Fourteen antibody variants against a Planctomycetota signalling protein

The target is a putative signal transduction protein from Planctomycetota, and the binder is an antibody Fv made of one heavy-chain and one light-chain variable domain. Residues are numbered sequentially along each chain.

Target sequence: MRKSVGELVKGRKTVIAKPGDSVLALCKRLRAANVGAAPVVKDGVLVGIFTERDLLKRVVAAGKNAKTLAVSKVMTKNPVTAIPRLTVLEGLGVMREHQCRHLPLVEDGKLLGIVSQRDIIHAILAMKEEEIEDLKQTLDLLPIEPGVG

Starting design: VH: EVQLQESGPSLVKPSQTLSLTCSVTGDTLPLTLWSWIRKFPGNKLEYMGYIYTEKLKGYHPSLKSRISITRDTSKNQYYLQLNSVTTEDTATYYCAREYGSYWGQGTSVTVSS VL: DIVLTQSPATLSVTPGDSVSLSCRASQSVSSYLHWYQQKSHESPRLLIKYASTLYSGIPSRFSGSGSGTDFTLSINSVETEDFGMYFCQQVYDSIATFGGGTKLEIK

Co-folded model of the target and the binder:
């Protein structure tokens, strides 16, 4: 069975940030939704992504006040994105090549959602578990002839 | 808004390499998949291949031994190389965003002695 | 290779007629099927994506239906600017394929 990154985000709500949102307010929304990243959108256009890694490196470790700091000041600009039909294996490859753990999904300039590395790994593991179970059932059906004569 | 322009030679001799450039101008877009497509005489379209990243690209099986698609993101340009051309490679060549949401104007290439 | 077979090869109509163009896939492509129009001396343009979604800026007289292996592009009340070639494309595979096209021509 083939699985695309678009299928992983279907029906899910995405925490979306505006450039002027405060970092603290966005972090509270991320916590409430139990997600690690938010795409940042200005006038309907994806302009960045804010991640837990950005929070660690560019806010907390940098000693900045998350309450007053705008997301646009510390976000990752021009993030790598995925189109929805990319397979989960292709998506993992993109994440590895660009050293990122989240991919916003964009098609025809429109943000459709966001997929995490965790989402992709869980999907791949589920697919592999299905393949193993299918192989076990196939092996149980195979005729076994004694090899010792 | 977004503009795609193919450029390169209009005439190539058999056995040579066809090299085309797709220049992208207009709105800044996130990293996306880019395609090369050609139209043969007789209105037949062939999807040649795509590039998404340097490590994620794919080619039509019949072309795999002689095609290369590359990019230069600093110039916002995409490149097609087709080695060892024959008269059967005569076609109009297009670059396209994704699988065809937007197409360049096309460039006519004739392979002839 | 997923083969797309378009029928008819040529369709001759007068403006105002309503028409249906067929695209059949050699195996299921789910809804990963796009439709394009190409007029003389122009580049192809996207009409319908994912079998039934009308692309932005395309007149509502165009519609698409189908899933799996059988797909239809419908044009309600053909206008003079609609004559030209129509292609289907599967994007189920990362290497897409196109149908052979249907020529829509004036009777």
């Amino acid at each position: 069975m083939r699985k695309s990154v678009g299928e992983l985000v279907k029906g899910r709500k995405t925490v979306i940030a505006k450039p002027g949102d405060s970092v603290l307010a966005l972090c509270k929304r991320l916590r409430a939704a139990n997600v690690g990243a938010a795409p940042v959108v200005k006038d309907g256009v994806l302009v960045g992504i804010f991640t837990e890694r950005d929070l660690l490196k560019r806010v907390v470790a940098a000693g900045k006040n998350a309450k007053t700091l705008a997301v646009s000041k510390v976000m990752t600009k021009n993030p790598v994105t995925a189109i929805p039909r990319l397979t989960v294996l292709e998506g993992l490859g993109v994440m590895r090549e660009h050293q990122c753990r989240h991919l916003p999904l964009v098609e025809d300039g429109k943000l459709l959602g966001i997929v995490s590395q965790r989402d992709i790994i869980h999907a791949i593991l589920a697919m592999k578990e299905e393949e193993i179970e299918d192989l076990k059932q196939t092996l149980d059906l195979l005729p076994i002839e004694p090899g010792v004569g | 808004e977004v503009q795609l322009q193919e450029s390169g030679p209009s005439l190539v001799k058999p056995s040579q390499t066809l090299s085309l450039t797709c220049s992208v101008t207009g709105d800044t877009l996130p990293l996306t998949l880019w395609s090369w497509i050609r139209k043969f005489p007789g209105n037949k379209l062939e999807y040649m291949g795509y590039i998404y990243t340097e490590k994620l690209k794919g080619y039509h099986p019949s072309l795999k031994s002689r095609i290369s698609i590359t990019r230069d993101t600093s110039k916002n340009q995409y490149y097609l190389q087709l080695n060892s051309v024959t008269t059967e490679d005569t076609a109009t060549y297009y670059c396209a965003r994704e699988y065809g949401s937007y197409w360049g104007q096309g460039t006519s290439v004739t392979v002839s002695s | 290779d997923i083969v797309l077979t378009q029928s008819p090869a040529t369709l001759s109509v007068t403006p105002g007629d309503s028409v249906s163009l067929s695209c059949r896939a050699s195996q299921s492509v789910s809804s990963y099927l796009h439709w394009y129009q190409q007029k003389s001396h122009e580049s192809p343009r996207l009409l319908i994506k994912y079998a039934s979604t009308l692309y932005s800026g395309i007149p509502s007289r165009f519609s698409g239906s189908g899933s799996g292996t059988d797909f239809t592009l419908s044009i309600n009340s053909v206008e003079t600017e609609d004559f030209g070639m129509y292609f289907c494309q599967q994007v189920y595979d990362s290497i897409a394929t196109f149908g052979g096209g249907t020529k829509l021509e004036i009777k």

The structures here are computer models, and every effect on binding is a calculated interface score, not a laboratory measurement.

What happens when two light-chain CDR-L2 tyrosines change together, Y50→K and Y55→F?

Prediction: this variant ranks worse than the starting design, which remains the current lead. In the lead, light-chain Y50 hydrogen-bonds to target E107 and rests against it, while light-chain Y55 packs on target D108. The variant has no reliable modelled pose, so its new contacts are unknown. The loss is surprising for Y50→K, since lysine's positive charge should suit acidic E107. The contacts don't explain it, and the two swaps can't be separated.

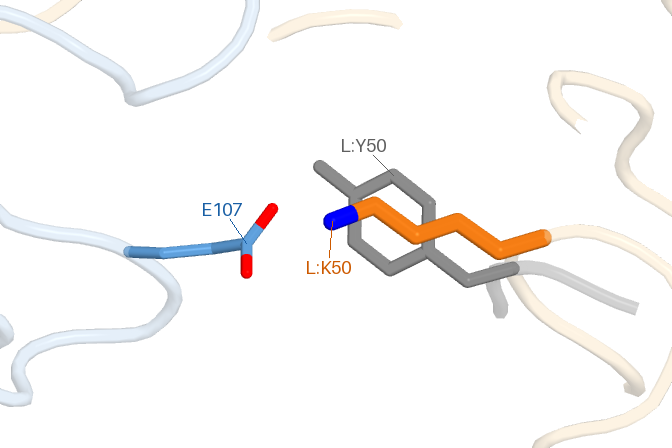
Light-chain Y50→K near target E107, with the old side chain in gray, the new one in orange and the target residue in blue. Dashes in these pictures mark polar contacts in a single prediction; the text counts only contacts that most of the models share.

Can an aromatic ring replace the lysine in heavy-chain CDR-H2, K55→Y?

Prediction: the variant ranks worse, and the current lead stands. This is a single swap, so the drop belongs to it alone. Heavy-chain K55 lies along target E97 in the lead, whereas Y55 comes without a trustworthy pose. A likely reason is charge: lysine is positive and suits a glutamate neighbour, and tyrosine gives that up.

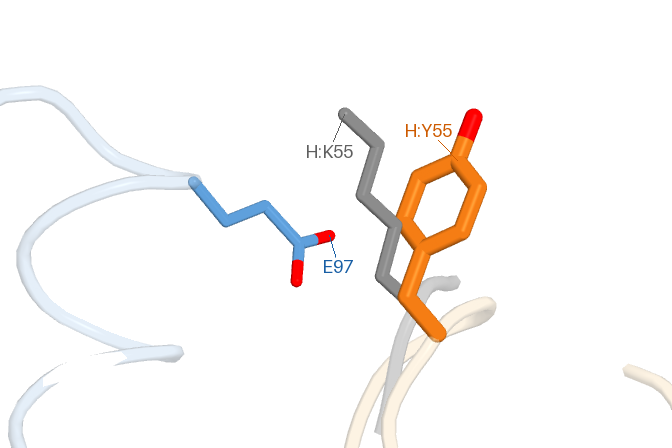
Heavy-chain K55→Y beside target E97.

Next come two swaps on different chains: heavy-chain P30→R in CDR-H1 and light-chain Y55→E in CDR-L2. How does the pair fare?

Prediction: it ranks worse, so neither swap is kept. Heavy-chain P30 packs on target T81 in the lead, and light-chain Y55 packs on target D108. The model offers no dependable placement for either replacement. One plausible problem is that E55 would put a negative charge near acidic D108, but the result can't be pinned on either swap.

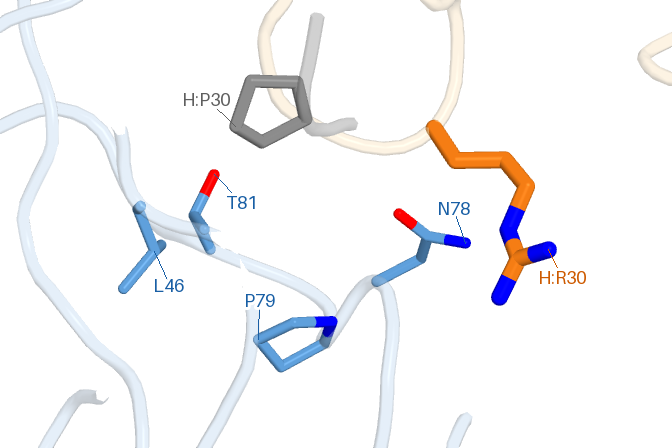
Heavy-chain P30→R laid onto the earlier design's pose, with target L46, N78, P79 and T81.

What if the tyrosine at heavy-chain position 52, in CDR-H2, becomes a smaller polar ring, Y52→H?

Prediction: the variant ranks far better. It becomes the current lead, and H52 is carried forward. The old Y52 side chain hydrogen-bonds to the backbone of target T81 and A82 and packs on target L86 and V94. H52 keeps the bond to T81 and the contact with L86 but loses the other two. Nearby, heavy-chain L29 now packs on target L46, and heavy-chain L31 gains contact with target P79 and a backbone-to-backbone hydrogen bond with T81, while P30 lets go of T81. Perhaps the smaller ring lets the neighbouring loop settle better, though the contacts alone don't account for so large a gain.

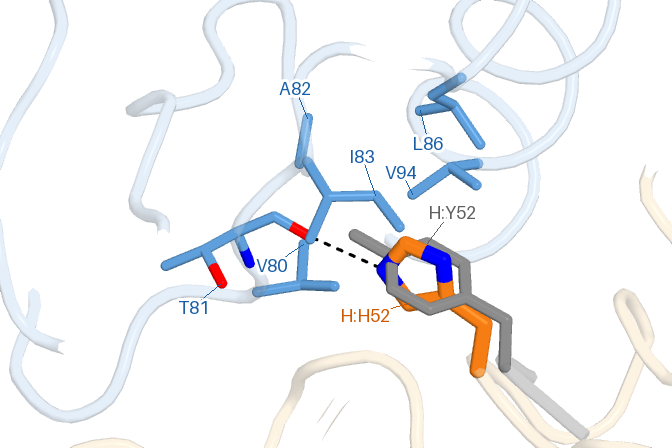
Heavy-chain Y52→H among target V80, T81, A82, I83, L86 and V94.

Do two conservative swaps matter, heavy-chain T28→S in CDR-H1 and light-chain D93→E in CDR-L3?

Prediction: the variant ranks level with the current lead, which is retained. Heavy-chain T28 only grazes target V45, L46 and N78. As serine, its side chain hydrogen-bonds to the backbone of L46, but heavy-chain L31 loses its packing on target P79. Light-chain residue 93 stays at the fringe near target R85 in either form. Both swaps preserve the chemical character of the side chain, which fits the small effect.

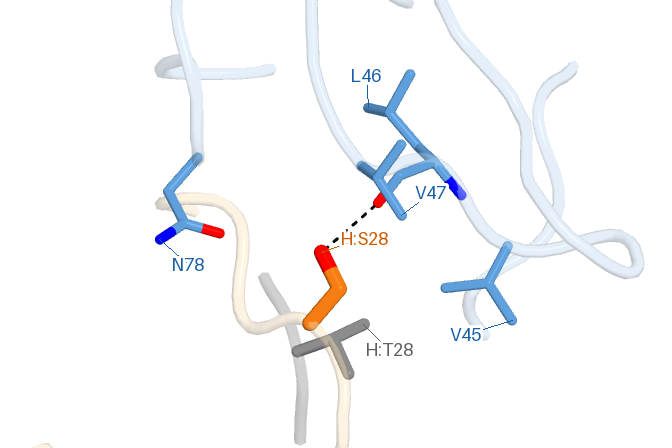
Heavy-chain T28→S near target V45, L46, V47 and N78.

Light-chain Y55→E returns, now paired with V91→L in CDR-L3. Does the new company change its fate?

Prediction: this pair ranks better and becomes the current lead, so E55 and L91 are both carried forward. Light-chain V91 makes a backbone hydrogen bond to target R85; L91 keeps that bond and adds side-chain packing on R85, as a longer side chain plausibly can. E55 replaces a packing contact on target D108 with a negative charge close to another one, which looks unhelpful. Light-chain K49 also loses its salt bridge with target E107, and heavy-chain S101 its hydrogen bond to D108. L91 seems the likelier source of the gain, but no variant tests it alone.

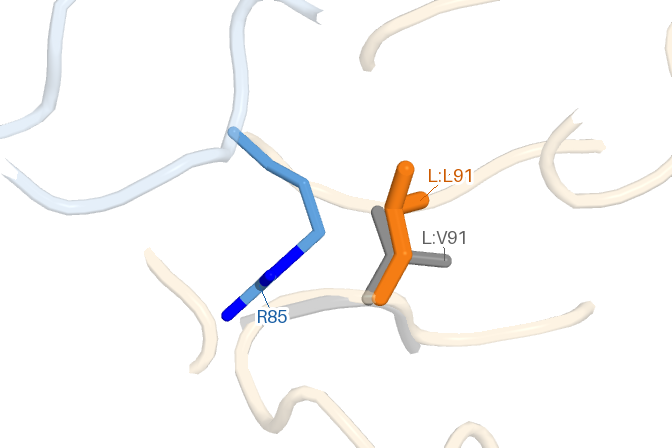
Light-chain V91→L beside target R85.

How does the current lead respond to heavy-chain K55→Y combined with light-chain Y50→I?

Prediction: it ranks far worse, and the lead is unchanged. In the lead, heavy-chain K55 packs on target E97 and also hydrogen-bonds to it through its backbone. Light-chain Y50 packs on target P84 and E107 and hydrogen-bonds to E107. Neither new residue has a pose worth interpreting. Isoleucine's side chain can't form hydrogen bonds, so the link to E107 is probably lost, while K55→Y already ranked worse by itself in the starting design. The share owed to each swap remains open.

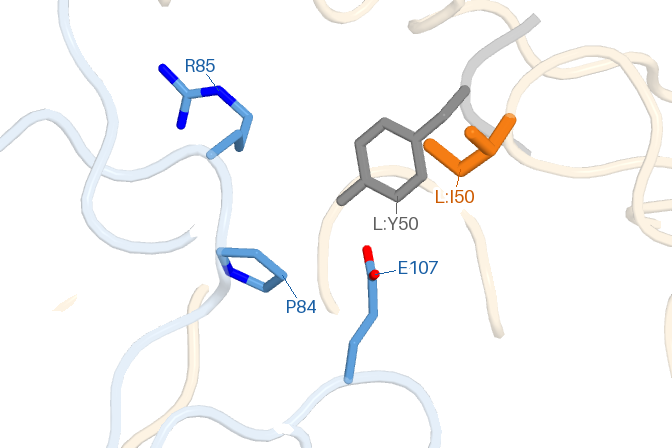
Light-chain Y50→I near target P84, R85 and E107.

What if heavy-chain H52 goes back to tyrosine, H52→Y, alongside light-chain D93→E?

Prediction: the variant ranks far worse, and H52 stays in the lead. Y52 regains its hydrogen bonds to the backbone of both target T81 and A82, and packs on target V94 instead of L86. Around it, heavy-chain L29 loses target L46, heavy-chain T32 loses a hydrogen bond to T81, and heavy-chain T53 loses its packing on target H98. Since D93→E sat in a variant that made little difference earlier, the larger tyrosine is the probable cause, though this pair doesn't prove it.

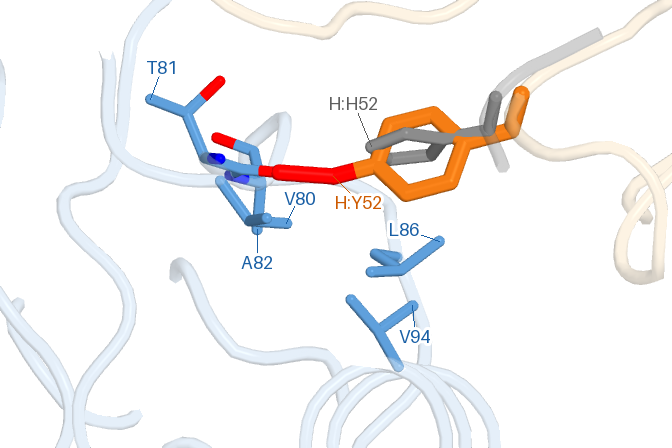
Heavy-chain H52→Y among target V80, T81, A82, L86 and V94.

Can light-chain position 55 take the opposite charge, E55→R, with S31→D in CDR-L1 alongside?

Prediction: yes, the variant ranks better and becomes the current lead, so R55 and D31 both carry forward. E55 holds a negative charge near target D108, where like repels like. R55 instead packs on D108 and forms a salt bridge with it. Light-chain residue 31 has no steady target contact before or after. The charge reversal is therefore the natural explanation, although the swaps were only tried together.

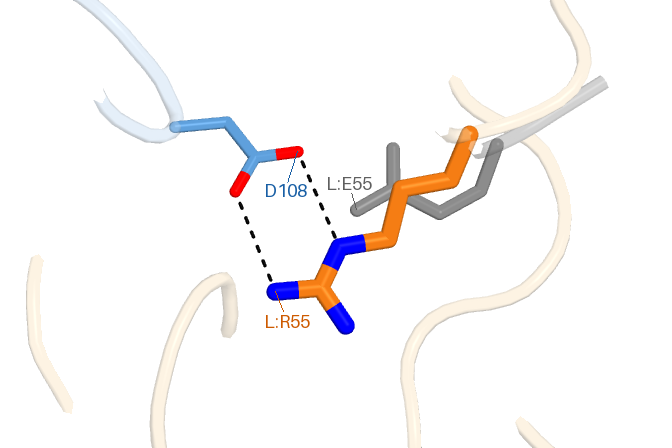
Light-chain E55→R facing target D108.

Would another arginine help in heavy-chain CDR-H2, L56→R, when light-chain Y32→V in CDR-L1 comes with it?

Prediction: the variant ranks worse, and the current lead holds. Heavy-chain L56 packs on target E90; R56 forms a salt bridge with E90 and packs on target L86, but it also sits near the like charge of target R85. Light-chain Y32 hydrogen-bonds to target S4 and E7 and packs on R85, while V32 merely grazes R85. Valine's side chain has no hydrogen-bonding group, so that loss may outweigh the new salt bridge, but the two effects are not separated.

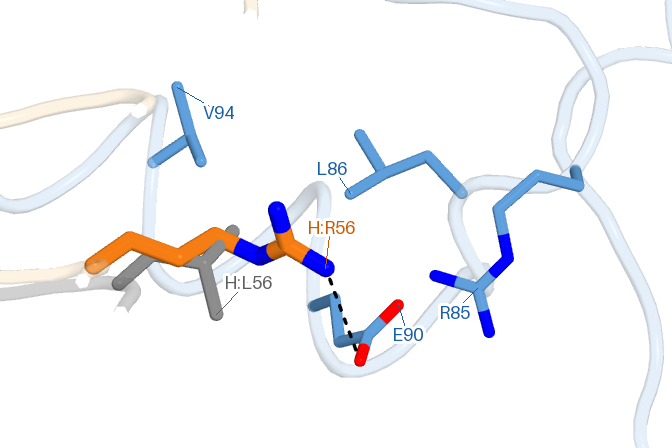
Heavy-chain L56→R near target R85, L86, E90 and V94.

How much does light-chain CDR-L3 position 93 care about size and charge, tested by D93→Y alone?

Prediction: very little. The variant ranks about even with the current lead, which stays in place. D93 lies at the edge of target R85, and Y93 makes only slight contact with R85 and target R2. A position that touches so little probably has little to gain or lose.

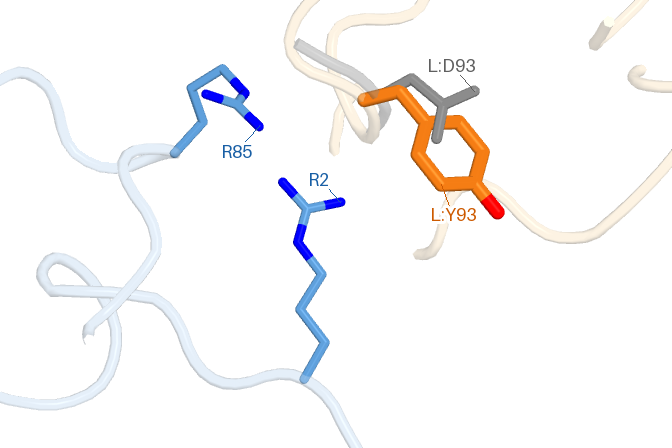
Light-chain D93→Y near target R2 and R85.

What do two valines do on the heavy chain, E54→V in CDR-H2 and Y102→V in CDR-H3?

Prediction: they rank far worse together, and neither is adopted. Heavy-chain E54 gives a backbone hydrogen bond to target E97, and heavy-chain Y102 only skims target D108 and G109. The variant lacks a confident model. Because the E54 bond comes from the backbone, losing the glutamate side chain doesn't directly explain the drop, and the contacts leave the cause open.

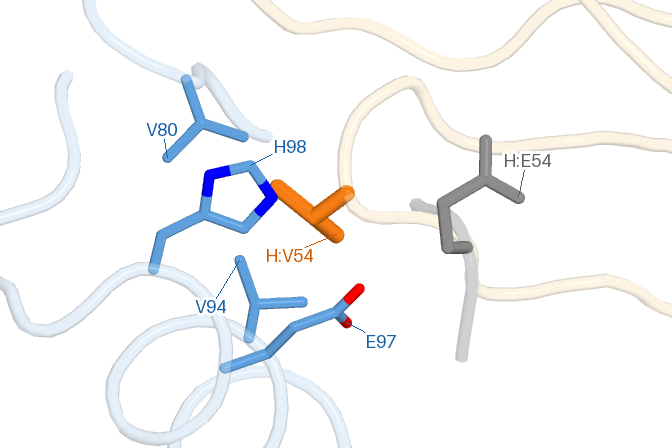
Heavy-chain E54→V laid onto the earlier design's pose, with target V80, V94, E97 and H98.

Is a small polar residue easier to accept at that heavy-chain position, E54→S, when light-chain R55→A is made too?

Prediction: this pair also ranks far worse, leaving the current lead untouched. E54 again contributes its backbone hydrogen bond to target E97, while light-chain R55 holds its salt bridge and packing on target D108. The new side chains can't be placed with confidence. Alanine has no charge to pair with D108, which probably costs something, but the part played by E54→S is unclear.

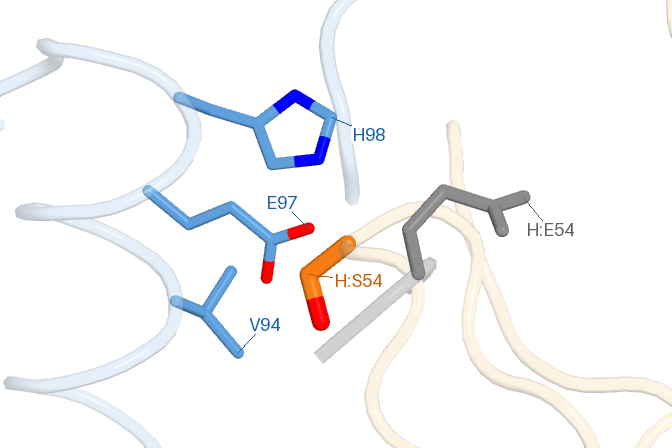
Heavy-chain E54→S laid onto the earlier design's pose, with target V94, E97 and H98.

Finally, what follows from light-chain Y50→R in CDR-L2 and L91→I in CDR-L3?

Prediction: the variant ranks about the same as the current lead, so Y50 and L91 remain. R50 keeps the packing on target P84 and E107 and swaps a hydrogen bond to E107 for a salt bridge. I91, however, loses the backbone hydrogen bond to target R85 and nearly all contact with it. A gain at one position may be offsetting a loss at the other.

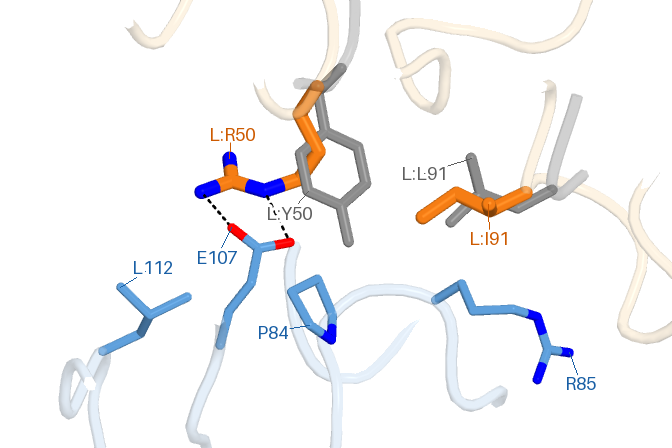
Light-chain Y50→R and L91→I near target P84, R85, E107 and L112.

The best design overall is therefore the one that introduced light-chain R55 and D31. It differs from the start by heavy-chain Y52→H and light-chain S31→D, Y55→R and V91→L, and it is predicted to rank far better.

Final design: VH: EVQLQESGPSLVKPSQTLSLTCSVTGDTLPLTLWSWIRKFPGNKLEYMGYIHTEKLKGYHPSLKSRISITRDTSKNQYYLQLNSVTTEDTATYYCAREYGSYWGQGTSVTVSS VL: DIVLTQSPATLSVTPGDSVSLSCRASQSVSDYLHWYQQKSHESPRLLIKYASTLRSGIPSRFSGSGSGTDFTLSINSVETEDFGMYFCQQLYDSIATFGGGTKLEIK

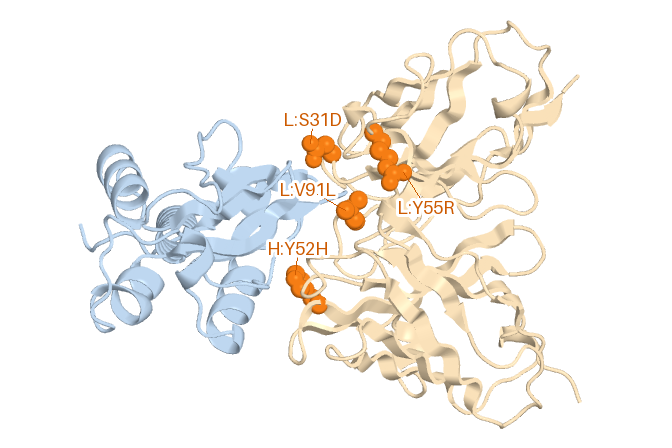
The whole final complex, with the target in pale blue, the binder in pale orange and the side chains that differ from the start as orange spheres.

What does this target want from a binder? On the heavy chain, the predictions most clearly favor histidine at position 52, a compact polar ring that bonds to the backbone of target T81; tyrosine there ranks far behind. They also favor lysine at 55, beside target E97, over tyrosine. E54 is best left alone, since both variants that changed it fell far back, each with a second swap. L29, L31 and L33 supply greasy contacts with the target.

On the light chain, target E107 and D108 form an acidic patch. The predictions favor arginine at 55 and lysine at 49 facing it, and a residue at 50 that can engage E107, such as tyrosine or perhaps arginine. Charge alone is no guarantee, because lysine at 50 appeared in a losing pair. Leucine at 91 and tyrosine at 32 look worth keeping for their contacts with target R85, though neither was tested alone. Position 93 is free to vary.

The things to avoid are a bulky ring at heavy-chain 52, loss of the positive charge at heavy-chain 55, and, more tentatively, a negative or tiny side chain at light-chain 55.